# Nanobody variants against a Mikania micrantha protein

The starting design was a 119-residue nanobody modelled against helices and a C-terminal loop of its target, the No apical meristem-associated C-terminal domain-containing protein of Mikania micrantha.

Target sequence, possibly one domain of the protein: MAEFNSLNKEESQKRERHREEKLRVLQEEKEAHVALMRRQQQALNEQQKAVDLEFMMKDHTIYQEPMLQLILDRKREIAARWGWHCPF

Starting design: EVQLVESGGGLVQPGGSLTLSCAASGFTFSIDIMAWYRQAPGKKRELVAGMKSDGSTAYMDSVKGRFTISRDNAKNSVYLQMNSLRAEDTAVYYCAAFQRTGSTITIYWGQGTLVTVSS

A model of the two together, with the target as the first chain:
């Protein structure tokens, strides 16, 4: 009787340790997924900044009204978005 | 292989100056835009200054008038002259080069160089 009770306790502790390990692995997988999503969002953000920087650096003086106003408005919006200097 | 190598970072006192350098190698195409970015601990990476091959520039508002970007197109090198440095300029500075392919821009990053502004 005492030996059977000890074996049952060991089996219960094994099952608890396996559950704890499974939960730990699932948490690690969740954290890895969140980290991947953050890296993907950062890459998209850097892509948008790069596109916006190209636009800011295009020569707008070759355009005439009304297109010039639209371009300047967009450049001001981009500069405000990223904290870039905009002298117009 | 495409490489961007920064140099010139270090420790300076407030009000001091540093010049950062970046050499691009391994590119098989002309690089139109080169830029400096920075990232302080716990903050997002942000543009400091950018320069096109034609000499056009863009600056972060807080550095305009203190920092000057320049470029040597023949060497595929870009420089950042940083004057009147402040504690808030402390960051890792990254060189970047932009490659446009169709509708996509690929950004190549250097490993970064640390600038510390402290008394």
């Amino acid at each position: 009787m005492a030996e059977f009770n000890s074996l049952n306790k060991e089996e219960s502790q094994k099952r608890e340790r396996h559950r704890e390990e499974k939960l730990r692995v699932l948490q690690e997988e969740k954290e890895a997924h969140v980290a991947l999503m953050r890296r993907q969002q950062q890459a998209l953000n850097e892509q948008q900044k790069a596109v916006d920087l190209e636009f800011m650096m295009k020569d707008h003086t070759i355009y005439q009204e009304p297109m010039l106003q639209l371009i300047l408005d967009r450049k001001r919006e981009i500069a405000a978005r990223w904290g870039w200097h905009c002298p117009f | 292989e495409v490489q961007l190598v920064e140099s010139g970072g270090g420790l300076v006192q407030p009000g001091g100056s540093l010049t950062l350098s970046c050499a691009a190698s391994g590119f098989t195409f002309s690089i139109d835009i080169m830029a400096w970015y920075r990232q302080a601990p716990g903050k997002k990476r942000e543009l400091v200054a950018g320069m096109k091959s034609d000499g056009s520039t863009a600056y972060m508002d807080s550095v305009k008038g203190r920092f000057t970007i320049s470029r040597d197109n023949a060497k595929n090198s870009v420089y950042l002259q940083m004057n009147s440095l402040r504690a808030e300029d402390t960051a890792v500075y990254y060189c970047a080069a932009f490659q446009r392919t169709g509708s996509t821009i690929t950004i190549y990053w250097g490993q970064g160089t640390l600038v510390t502004v402290s008394s």

Numbering is sequential along each chain and follows no antibody scheme. All structures and binding outcomes here were computed, not measured.

The binder's CDR3 lay along a target helix, with Phe98, Ile105 and Ile107 gathered around target Ala50. Binder Arg100 formed a salt bridge with target Glu54, which Ile33 of CDR1 also touched. In CDR2, Lys52 and Ala58 rested on target Met57, and Tyr59 paired its backbone with that of target His85. From the framework, Leu47 covered target Leu53 and Trp84, Arg45 hydrogen-bonded to target Lys49, and Asp61 to target Gly83 and His85.

Each mutant was compared with the template, meaning the best design up to that point.

## 1. Binder positions 59 and 98

Swapped into the template, alanine in place of Tyr59 and tyrosine in place of Phe98 impaired predicted binding. The mutant had no reliable pose. A new hydroxyl may have been unwelcome beside the nonpolar target Ala50 and Leu53, or the lost ring may have supported the backbone that met target His85. Neither edit was kept.

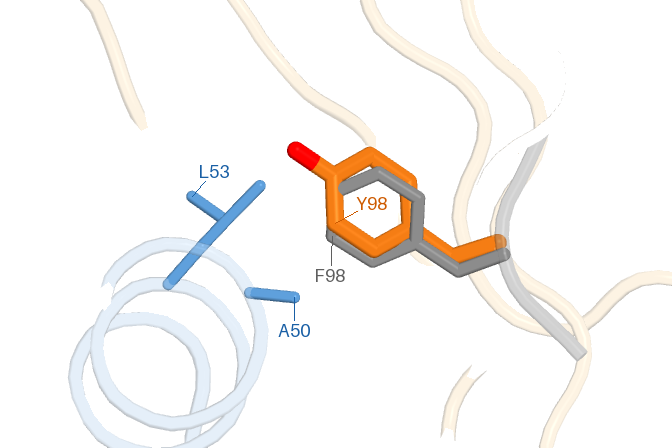
Tyrosine in place of Phe98 near target Ala50 and Leu53, with the old side chain gray, the new one orange and target residues blue. Only one of the repeated predictions is pictured each time, with dashes for its possible hydrogen bonds; only those that persist from model to model count as bonds in the text.

## 2. Binder positions 56 and 98

Given threonine in place of Ser56 and asparagine in place of Phe98, the binder was expected to bind far worse. It could not be placed with confidence, and the template stood. Ser56 had only grazed target Met57, so a polar amide facing target Ala50 and Leu53 was the likelier cause, although the edits were not separated.

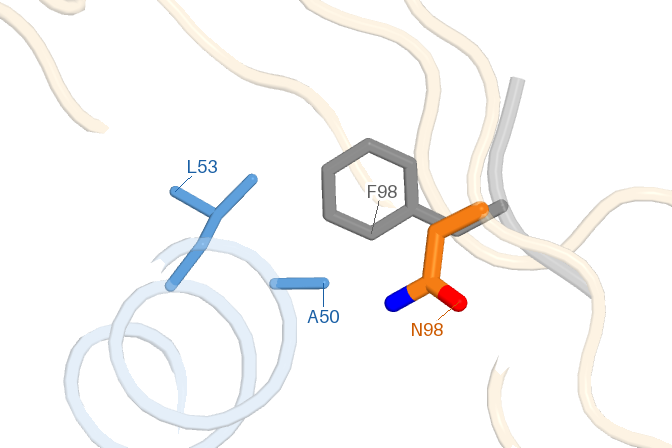
Asparagine in place of Phe98, with target Ala50 and Leu53.

## 3. Binder positions 98 and 100

For the binder carrying leucine in place of Phe98 and lysine in place of Arg100, predicted association was favored over the template. Leu98 kept the contact with target Ala50 but not Leu53. Lys100 preserved the salt bridge to target Glu54 and also packed against that residue, despite the like charge of target Lys58 nearby. Each edit conserved its chemical character in a smaller side chain, which may have fitted the helix better. Both were carried forward.

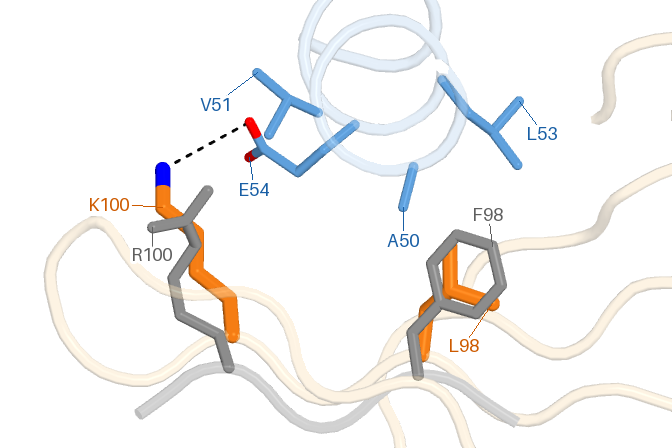
Lysine in place of Arg100 and leucine in place of Phe98, with target Ala50, Val51, Leu53 and Glu54.

## 4. Binder position 107

With leucine in place of Ile107, the modelled interface was far worse than the template's. Isoleucine had lain against target Glu46 and Ala50, whereas the mutant had no dependable pose. Those contacts did not explain so large a loss from moving one methyl branch. The template was unchanged.

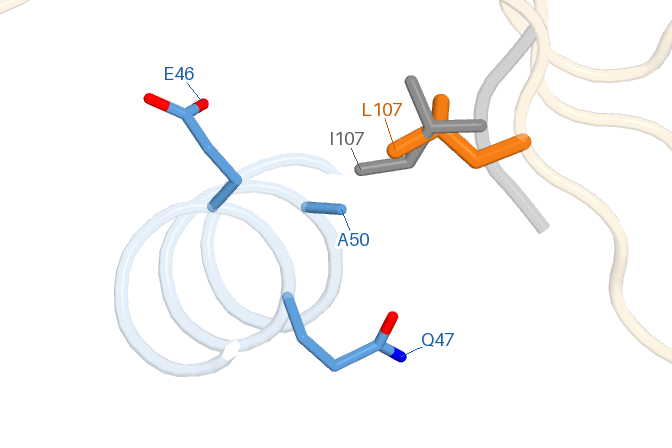
Leucine in place of Ile107, laid onto the template's pose, with target Glu46, Gln47 and Ala50.

## 5. Binder positions 58 and 107

The prediction for tyrosine in place of Ala58 and alanine in place of Ile107 was that binding fell sharply. No convincing pose emerged, and both edits were dropped. The ring may have been too bulky beside target Met57, while alanine probably gave up packing against target Glu46 and Ala50.

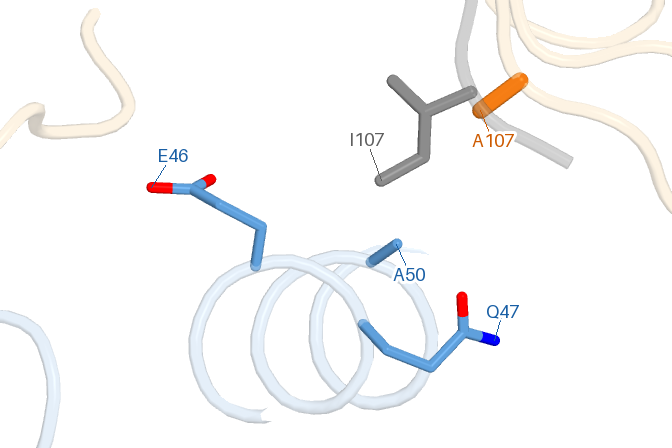
Alanine in place of Ile107, laid onto the template's pose, with target Glu46, Gln47 and Ala50.

## 6. Binder position 58

Introduced into the template, leucine in place of Ala58 boosted predicted binding. Alanine had reached only target Met57, but leucine also met target Met56 and Trp84. As the sole edit it earned the credit, probably because a longer, flexible aliphatic chain covered more of this hydrophobic patch. The mutant became the template.

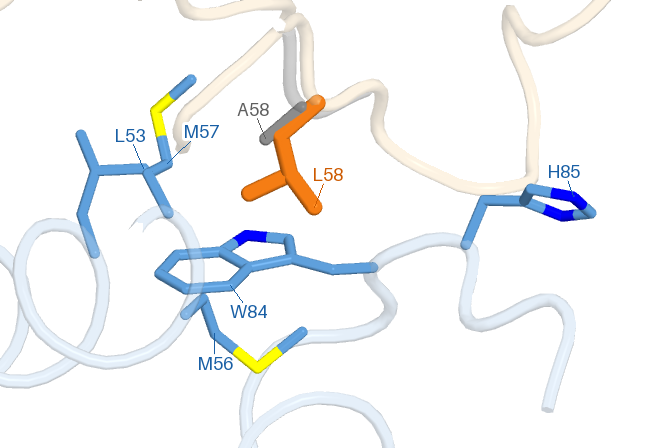
Leucine in place of Ala58, with target Leu53, Met56, Met57, Trp84 and His85.

## 7. Binder positions 56 and 98

Given isoleucine in place of Ser56 and tyrosine in place of Leu98, the binder was expected to bind worse. Ile56 packed against target Met57 and Asp59, and Tyr98 touched target Ala50 and Leu53, as leucine did in this template. However, binder Leu58 left target Met57, binder Ile105 lost its backbone hydrogen bond to target Gln47, and binder Ile107 left target Glu46. Added bulk may have unsettled the surrounding fit, and neither edit was retained.

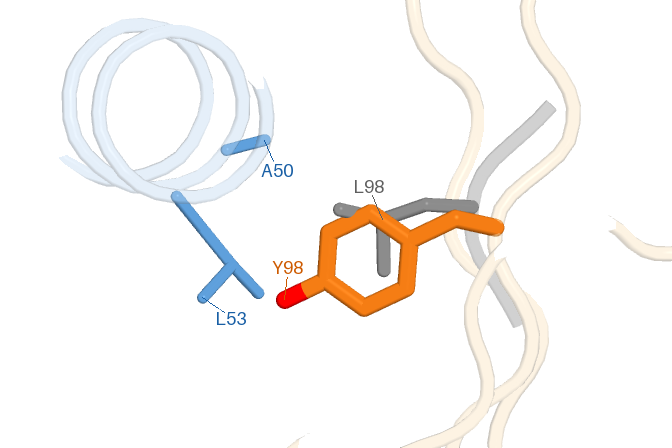
Tyrosine in place of Leu98, with target Ala50 and Leu53.

## 8. Binder positions 52 and 105

For the binder carrying asparagine in place of Lys52 and methionine in place of Ile105, predicted association was disfavored relative to the template. The pose moved, taking residue 52 from target Met57 to Trp84 and the His85 backbone. Residue 105 left the helix for target Asp59, His60 and Phe88. The new contacts apparently did not repay the losses, which included the framework's Arg45 bond to target Lys49 and Leu47 contact with target Trp84. The template stood.

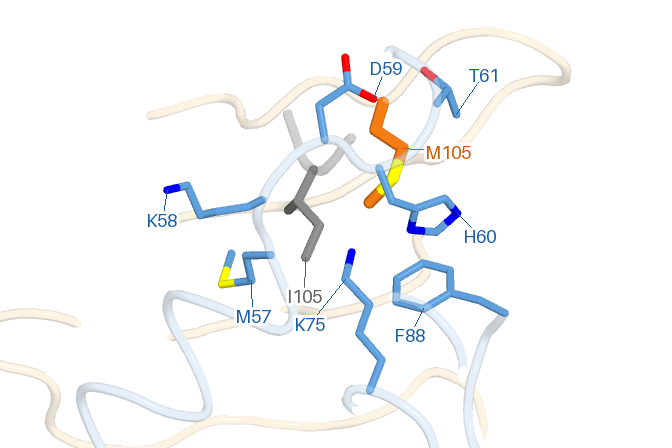
Methionine in place of Ile105, with the old binder laid onto the new pose near target Asp59, His60 and Phe88.

## 9. Binder positions 52 and 59

The call for methionine in place of Lys52 and threonine in place of Tyr59 was a steep drop in predicted binding. The pose was uncertain, and the edits were discarded. Methionine removed a charge near target Met57, and the β-branched threonine may have disturbed the backbone pairing with target His85, but neither effect was isolated.

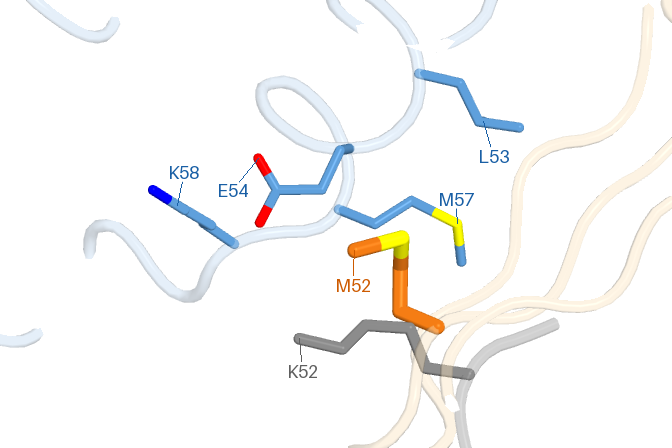
Methionine in place of Lys52, laid onto the template's pose, with target Leu53, Glu54, Met57 and Lys58.

## 10. Binder position 59

Swapped into the template, histidine in place of Tyr59 weakened predicted binding. The backbone hydrogen bond with target His85 survived, but neighbouring binder Leu58 lost contact with target Met57. Tyrosine, which was retained, may therefore have helped indirectly by holding CDR2 in position.

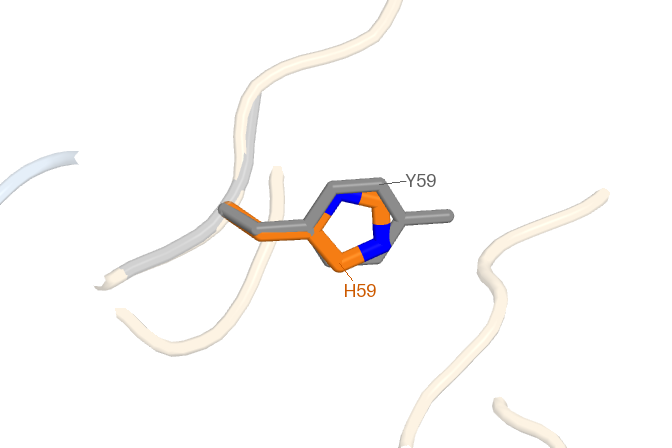
Histidine in place of Tyr59, with no target residue near enough to be drawn.

## 11. Binder position 33

Given arginine in place of Ile33, the binder was expected to bind far worse. Isoleucine had rested on target Glu54 and Met57. Although arginine could in principle pair with the glutamate, no trustworthy pose resulted, suggesting that a long, charged chain fitted poorly here. Isoleucine stayed.

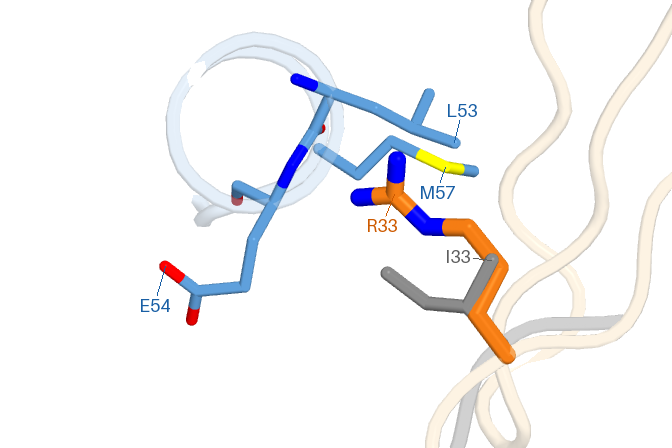
Arginine in place of Ile33, laid onto the template's pose, with target Leu53, Glu54 and Met57.

## 12. Binder positions 50 and 52

For the binder carrying methionine in place of Gly50 and glutamine in place of Lys52, predicted association was strongly disfavored. Glycine had just brushed target Met57, while lysine had packed against it. With no settled pose, crowding at position 50 and loss of the lysine were both possible causes. Neither edit was kept.

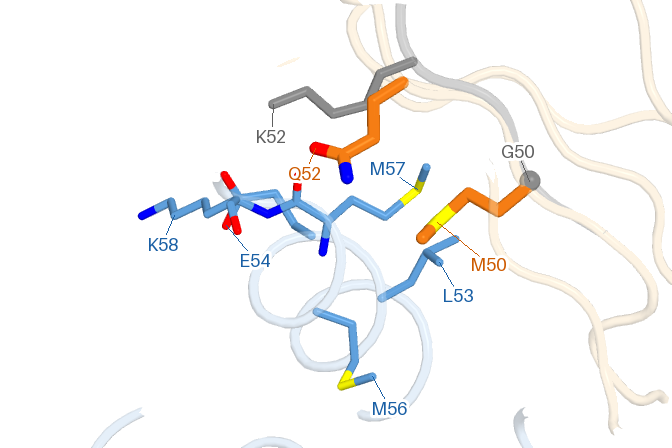
Glutamine in place of Lys52 and methionine in place of Gly50, laid onto the template's pose, with target Leu53, Glu54, Met56, Met57 and Lys58.

## 13. Binder positions 58 and 100

With phenylalanine in place of Leu58 and arginine in place of Lys100, the modelled interface was far poorer than the template's. The mutant lacked a credible pose and was set aside. Arginine had paired with target Glu54 in the starting design, so suspicion fell, without proof, on fitting a rigid ring among target Met56, Met57 and Trp84.

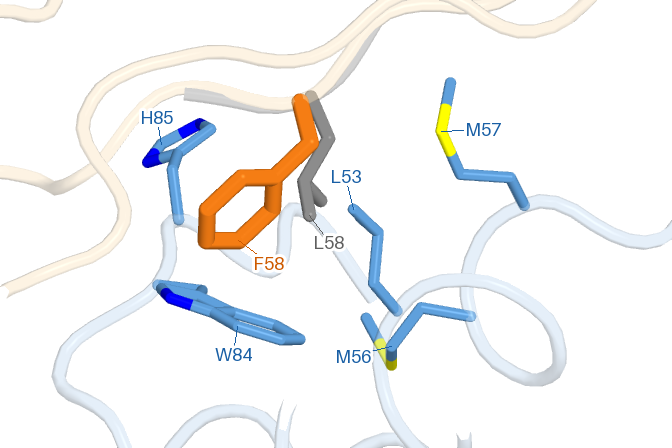
Phenylalanine in place of Leu58, laid onto the template's pose, with target Leu53, Met56, Met57, Trp84 and His85.

## 14. Binder positions 101 and 107

The prediction for arginine in place of Thr101 and leucine in place of Ile107 was that binding rose. Neither residue at 101 touched the target consistently, while Leu107 kept target Ala50 and exchanged target Glu46 for Lys49. The binder settled differently, with framework Tyr37 reaching target Trp84, and framework Glu46 and Met60 engaging target His85. In return, binder Ile33, Arg45 and Leu58 lost their respective links to target Glu54, Lys49 and Trp84.

Leu107 had fared far worse in mutant 4, so its effect apparently depended on Arg101, Leu58 or both. The two edits entered the template.

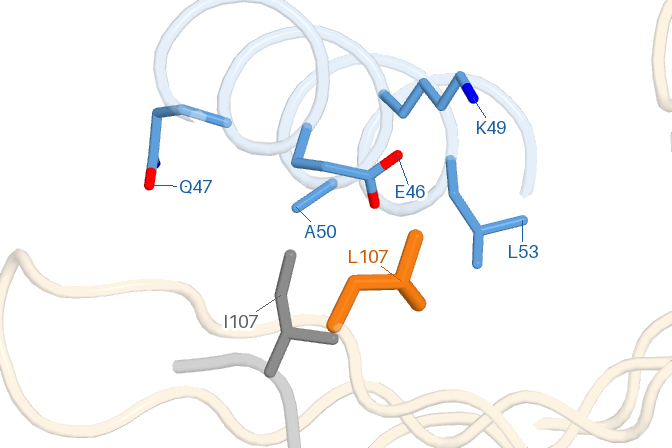
Leucine in place of Ile107, with target Glu46, Gln47, Lys49, Ala50 and Leu53.

## 15. Binder positions 33 and 59

Placed in the template, leucine in place of Ile33 and tryptophan in place of Tyr59 severely impaired predicted binding. Ile33 had been lying against target Leu53 and Met57, and Tyr59 had only skimmed target Pro87. Either site may have needed a particular shape, but without a reliable pose the cause stayed open. Both edits were dropped.

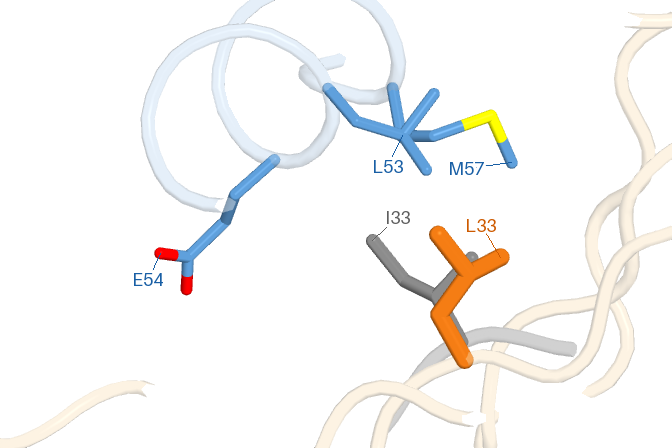
Leucine in place of Ile33, with target Leu53, Glu54 and Met57.

## 16. Binder positions 33 and 98

Given arginine in place of Ile33 and phenylalanine in place of Leu98, the binder was expected to bind much more weakly. Its placement was unresolved, and the template stood. Arginine had been damaging alone in mutant 11 and might have sufficed, though the ring could also have disturbed packing on target Ala50, Leu53 and Glu54.

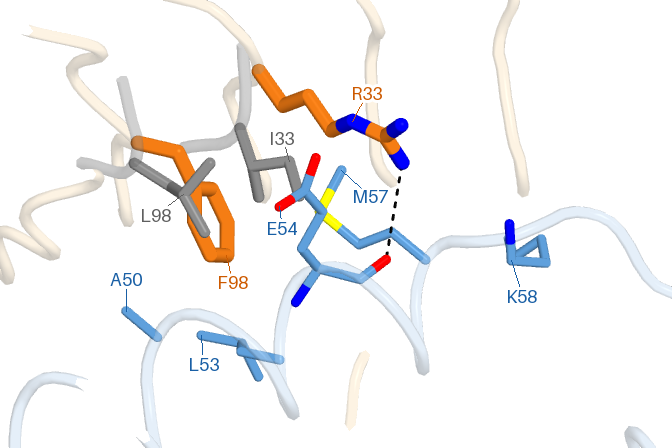
Phenylalanine in place of Leu98 and arginine in place of Ile33, with target Ala50, Leu53, Glu54, Met57 and Lys58.

## 17. Binder positions 51 and 98

For the binder carrying tryptophan in place of Met51 and phenylalanine in place of Leu98, predicted association was heavily disfavored. Residue 51 still scarcely reached target Met57, and Phe98 held target Ala50 and Leu53 but not Glu54. The pose shifted, restoring the bond from binder Arg45 to target Lys49 but separating binder Tyr37 and Glu46 from target Trp84 and His85. The larger side chains may have partly undone the arrangement of mutant 14, and neither was kept.

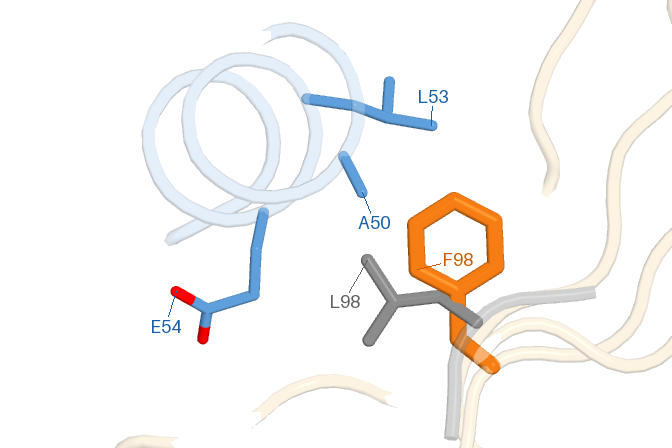
Phenylalanine in place of Leu98, with target Ala50, Leu53 and Glu54.

## The final design and what the predictions favored

Mutant 14 ranked highest, differing from the start by Leu58, Leu98, Lys100, Arg101 and Leu107. Its predicted binding was far better than that of the starting design, and its interface was modelled with moderate confidence.

Final design: EVQLVESGGGLVQPGGSLTLSCAASGFTFSIDIMAWYRQAPGKKRELVAGMKSDGSTLYMDSVKGRFTISRDNAKNSVYLQMNSLRAEDTAVYYCAALQKRGSTITLYWGQGTLVTVSS

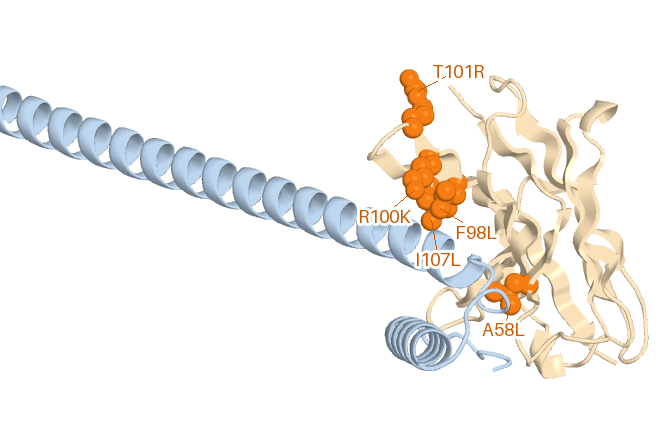
The whole final complex, with the target pale blue, the binder pale orange and side chains that differ from the start as orange spheres.

The predictions favored medium-sized aliphatic side chains along the target's helical face of Ala50, Leu53, Met56 and Met57. Binder Ile33, Leu58, Leu98, Ile105 and Leu107 supplied them, with Leu58 the only gain traced to a single edit and Leu107 favored only in combination. Binder Lys100 offered a positive charge to target Glu54, and binder Lys52 lay against target Met57.

The framework held the target's C-terminal loop, with hydrophobic Tyr37 and Leu47 on target Trp84, and binder Glu46, Met60, Asp61 and Ser62 packing or hydrogen-bonding around target His85. Back on the helix, binder Trp109 hydrogen-bonded to target Glu46.

The predictions disfavored arginine at binder position 33 and every tested replacement of Tyr59. On the weaker evidence of paired edits, they also argued against aromatic rings at 58 or 98, a polar residue at 98, alanine at 107, and replacing Lys52 or Ile105.